Interviewer: Which surface of the target does this nanobody cover?

Designer: The target is a zinc-binding protein, and the binder lies across a patch of helices and adjoining loops that mixes nonpolar and charged side chains. The structures and effects described here are all computed predictions about that interface, not measurements.

Interviewer: Here are the sequences, numbered sequentially along each chain rather than by an antibody scheme.

Target: MMSIGILPCQGSSNTGMMTNKVTLNKVDGKEFKTVCALGLPLGIEGIIKNAKSNEGFVALNGCPIKCASKALLSVGIDDFKEITVTDLGIQKNGNMKDETGIEKLSDKLDEVVESLRKIQ

Starting binder: QVQLVESGGGLVQPGGSLRLSCAASGFIFSRIFMNWYRQVPGQGLEWVTSILDSGITNYADSVKGRFTVSRDNPKSTVSLQMNSLKPEDTGVYYCMAFDFYSDEPPHWGQGTQVTVSS

What comes of M to V at position 34 with S to T at position 54?

Designer: The pair is predicted to boost binding, and both swaps carry forward. Neither position, in CDR1 and CDR2 respectively, steadily touches the target before or after, but binder N35 gains a hydrogen bond to the backbone of target L73. The benefit may be indirect, and neither swap can take the credit alone.

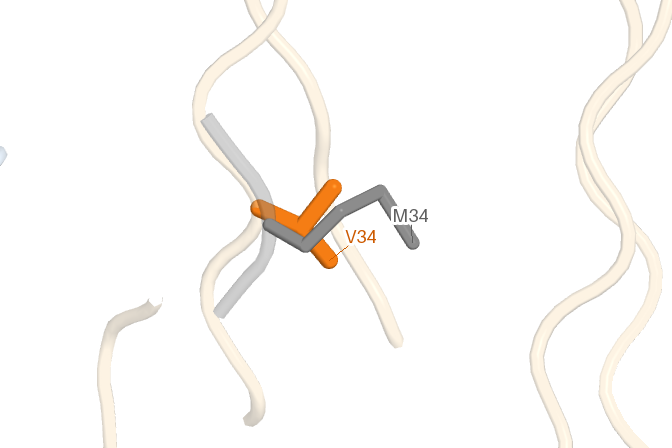
M to V at position 34, with the old side chain gray, the new one orange, and no target residue, otherwise blue, close enough to draw. In every panel, a dashed line is a polar contact in that particular model; only those that persist from model to model count as bonds in the text.

Interviewer: What about F to N at position 33?

Designer: Predicted binding is far weaker. In CDR1, F33 rests against target S74, and with asparagine the binder has no reliable placement. A small amide probably cannot replace the ring's broad surface.

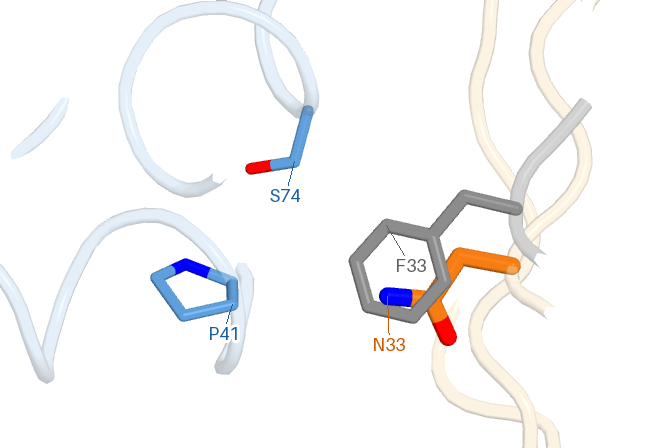
F to N at position 33, beside target P41 and S74.

Interviewer: And F to D at position 100?

Designer: That is expected to hurt badly. This CDR3 phenylalanine lies against target K70 and hydrogen-bonds to it through its backbone. Aspartate might seem a natural partner for lysine, yet no convincing complex emerges. The lysine's hydrocarbon stem may be what matters to this side chain.

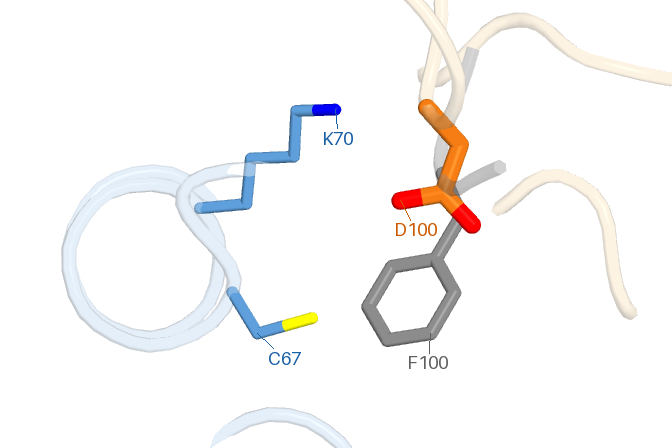
F to D at position 100, beside target C67 and K70.

Interviewer: How does L to S at position 52 fare?

Designer: It is predicted to boost binding greatly, giving a new best design so far. In CDR2, leucine contacts target P41 and S74, whereas serine only grazes P41. Meanwhile, binder F33 and F100 gain contact with target P41, and binder F98 with target S74. Removing bulk plausibly lets these rings settle closer.

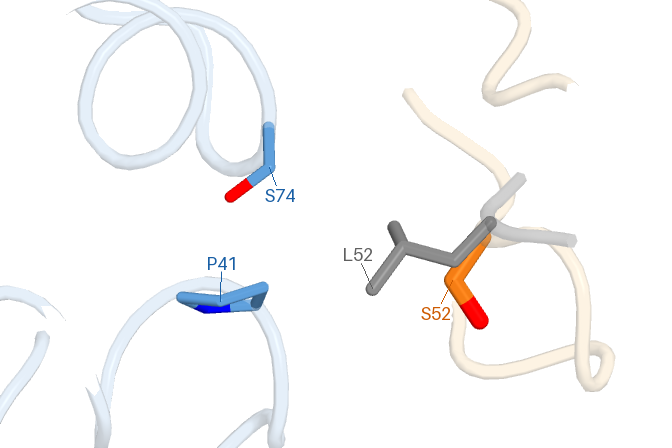
L to S at position 52, beside target P41 and S74.

Interviewer: On that design, what does F to Y at position 33 do?

Designer: It is computed to be highly unfavorable. Both rings touch target P41 and S74, so the contacts don't explain it. Perhaps the added hydroxyl lacks room or a hydrogen-bond partner.

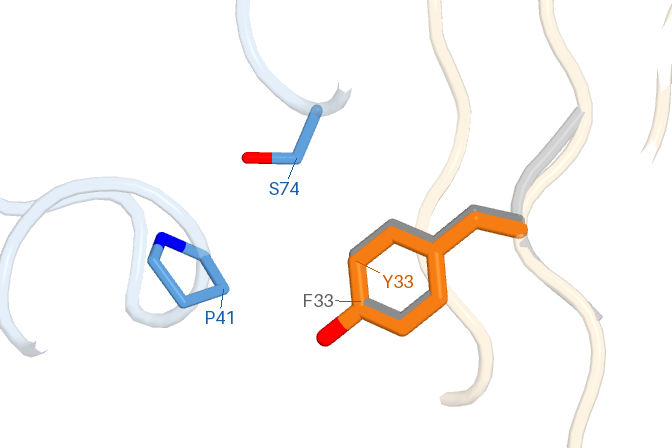
F to Y at position 33, beside target P41 and S74.

Interviewer: What happens with D to S at position 99?

Designer: Predicted binding is stronger, and serine joins the best design so far. Either residue hydrogen-bonds to target K70 through its backbone, so the contacts leave the gain unexplained. A small, neutral side chain may suit the shape of CDR3 better.

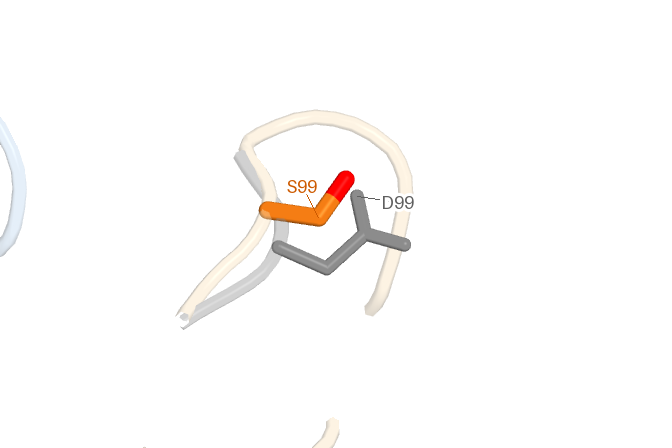
D to S at position 99, with no target residue close enough to draw.

Interviewer: And I to N at position 56, together with F to M at position 100?

Designer: Together they are predicted to diminish binding, so neither stays. Binder position 56 trades nonpolar contact with target L42 for a hydrogen bond to its backbone. Binder F100 by now touches target P41, C67 and K70, and methionine misses C67. Either loss of packing could be responsible.

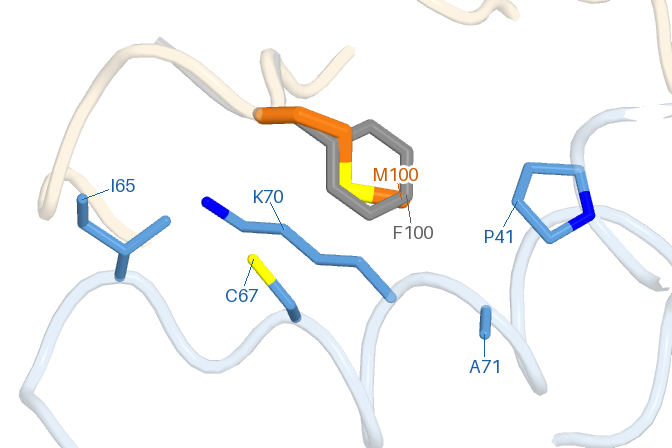
F to M at position 100, among target P41, I65, C67, K70 and A71.

Interviewer: How about S to M at position 50 with S to T at position 99?

Designer: This design's predicted binding is weaker. In CDR2, S50 hydrogen-bonds to the backbone of target S74, while methionine merely leans on that residue. Binder T99 keeps the backbone bond to target K70, but binder N35 loses its bond to target L73, and binder D103 its contact with target I65. Methionine may crowd the interface, though threonine could contribute too.

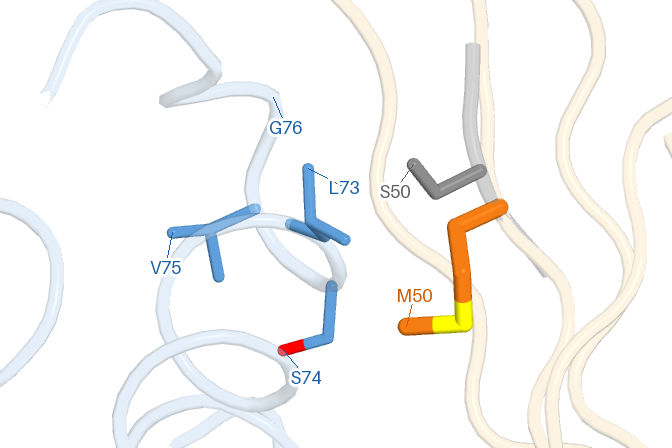
S to M at position 50, near target L73, S74, V75 and G76.

Interviewer: What follows from N to S at position 35 plus F to D at position 100?

Designer: The combination is expected to hurt severely. Serine, being shorter, only brushes target L73 instead of bonding to its backbone. Aspartate gives up the ring's contacts with target P41, C67 and K70 for glancing ones with I65 and K70, and binder D103 loses target I65. Both swaps remove interactions, so both may cost something.

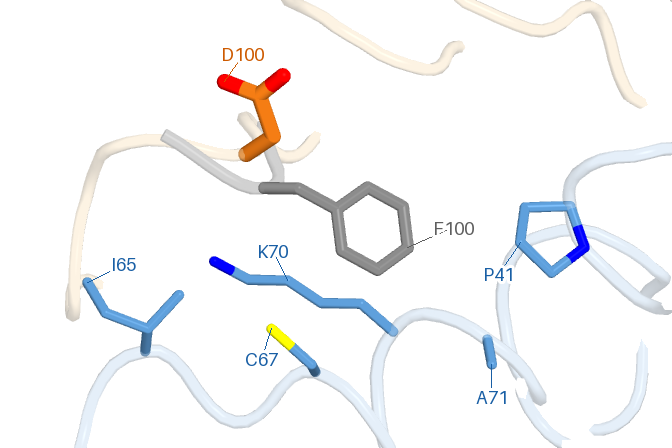
F to D at position 100, among target P41, I65, C67, K70 and A71.

Interviewer: And F to N at position 100?

Designer: Predicted binding is much weaker. Without the ring against target P41, C67 and K70, the binder cannot be placed with confidence. Since asparagine is neutral, aspartate's problem is probably more than charge: both lack a large nonpolar surface.

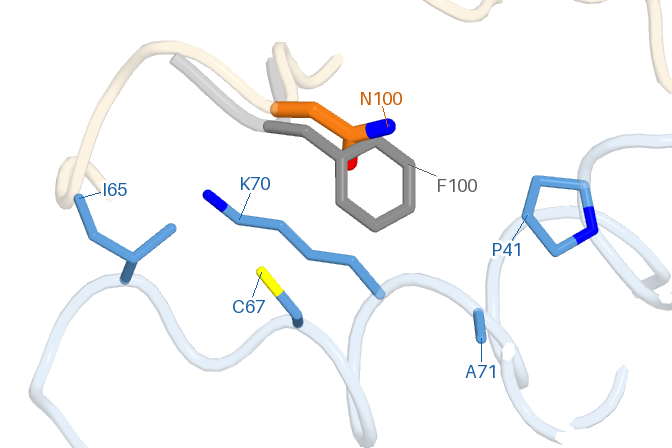
F to N at position 100, among target P41, I65, C67, K70 and A71.

Interviewer: What does P to G at position 106 do?

Designer: It is computed to be unfavorable. Proline only skims target L73, and glycine makes no lasting contact. Proline restricts a backbone while glycine frees it, so a floppier CDR3 is a plausible cause.

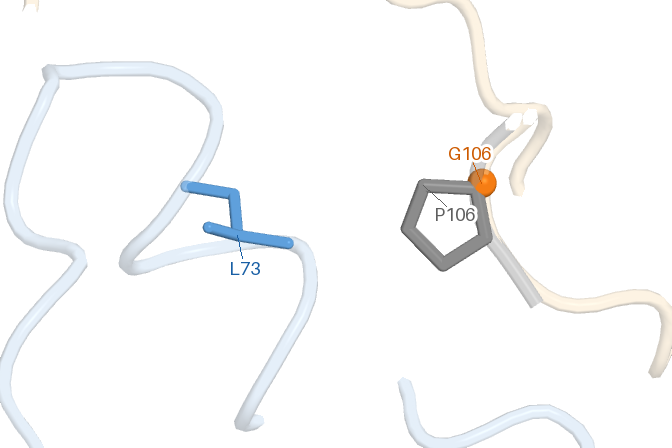
P to G at position 106, near target L73.

Interviewer: What about N to D at position 58 with S to W at position 102?

Designer: They are predicted to diminish binding sharply. In CDR2, N58 lightly touches target I48, S74 and V75, whereas aspartate forms a salt bridge with target K52. In CDR3, tryptophan keeps serine's backbone bond to target K70, and binder Y37 gains contact with target D78. These gains don't explain the result. Tryptophan's bulk or the cost of stripping water from aspartate might outweigh them.

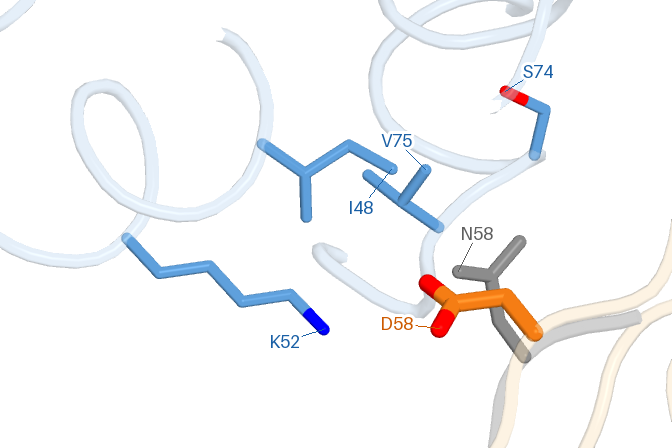
N to D at position 58, near target I48, K52, S74 and V75.

Interviewer: And M to F at position 96?

Designer: Predicted binding is essentially unchanged, so methionine stays. At the base of CDR3, the ring turns a faint touch on target L73 into real packing, and binder Y37 meets target D78, but the extra contact brings no clear benefit.

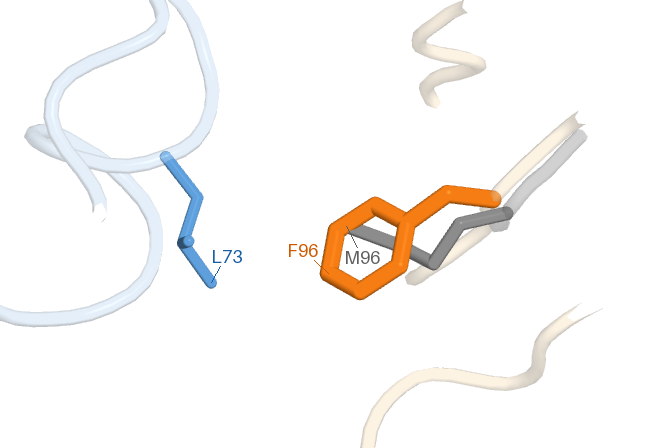
M to F at position 96, beside target L73.

Interviewer: How does I to F at position 56 compare?

Designer: It is computed to be about neutral, and isoleucine remains. The ring keeps the contact with target L42 and also reaches G43, suggesting that either hydrophobic shape serves here.

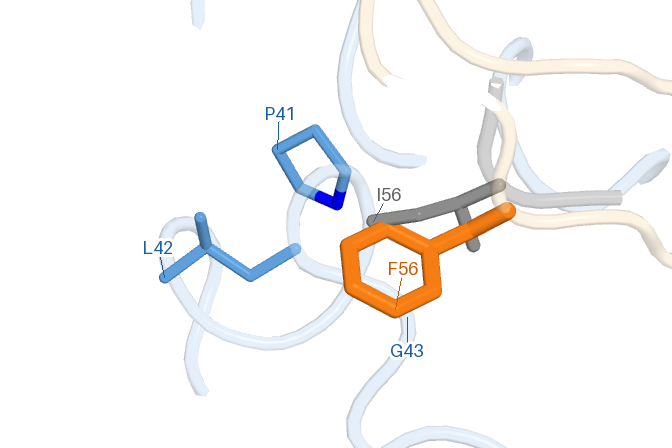
I to F at position 56, beside target P41, L42 and G43.

Interviewer: What of F to L at position 98?

Designer: That swap is expected to hurt. The CDR3 ring spans target K70, L73 and S74, while leucine reaches only L73, and binder I56 loses target L42. Binder F100 picks up target A71, and the backbone of binder E104 bonds to target K70, but these apparently do not replace the ring's reach along the helix.

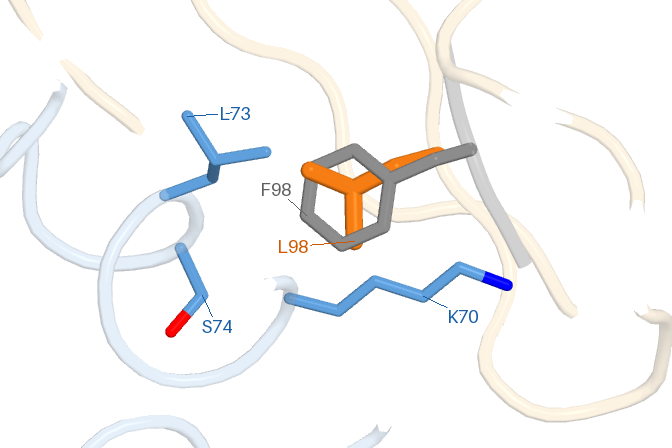
F to L at position 98, beside target K70, L73 and S74.

Interviewer: And S to R at position 99?

Designer: It is computed to be strongly unfavorable. The backbone bond to target K70 persists. Binder F100 gains its own backbone bond to that lysine and contact with target A71, binder I56 reaches target G43, and binder D103 loses target I65. That hardly explains so large a drop. A long, positive side chain may disturb the loop or repel the lysine.

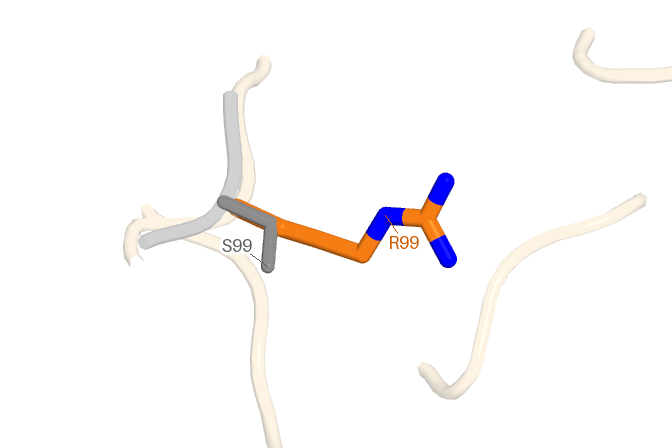
S to R at position 99, with no target residue close enough to draw.

Interviewer: What about S to D at position 50 with S to V at position 102?

Designer: Predicted binding is far weaker. Binder S50 bonds to the backbone of target S74, and the backbone of binder S102 to target K70; after the swaps, no dependable arrangement appears. Aspartate cannot donate a hydrogen bond as a hydroxyl does, and branched valine might distort CDR3, but their effects cannot be separated.

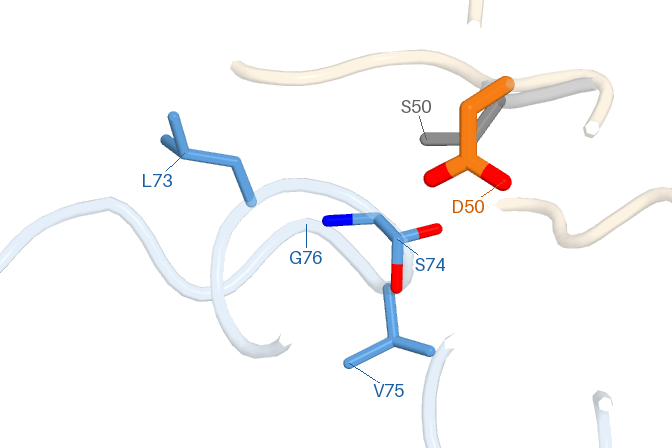
S to D at position 50, laid onto the earlier design's pose near target L73, S74, V75 and G76.

Interviewer: Which design comes out best overall?

Designer: The one combining M to V at position 34, L to S at position 52, S to T at position 54 and D to S at position 99. Its predicted binding is far stronger than the starting binder's, and its interface is modelled with confidence.

Its sequence: QVQLVESGGGLVQPGGSLRLSCAASGFIFSRIFVNWYRQVPGQGLEWVTSISDTGITNYADSVKGRFTVSRDNPKSTVSLQMNSLKPEDTGVYYCMAFSFYSDEPPHWGQGTQVTVSS

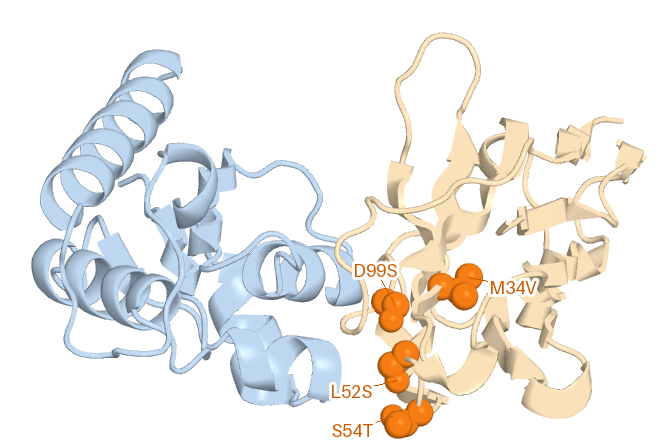
The whole final complex, with the target pale blue, the binder pale orange and side chains that differ from the start as orange spheres.

Interviewer: So what does this target want from a binder?

Designer: The predictions favor phenylalanines at binder positions 33, 98 and 100, together covering target P41, C67, K70, L73 and S74. Around them, the binder's framework W47 covers target V75 and G76, binder D103 meets target P64 and I65, and isoleucine or phenylalanine at position 56 suits target L42.

They also favor compact polar residues in the binder: N35 and S50 to bond with the target's backbone, S99 and S102 to offer their own backbones to target K70, and S52, apparently to leave the rings room. Proline is preferred to glycine at position 106. The predictions argue against making those rings smaller or more polar, placing arginine at position 99, or assuming that an extra contact or salt bridge improves a design.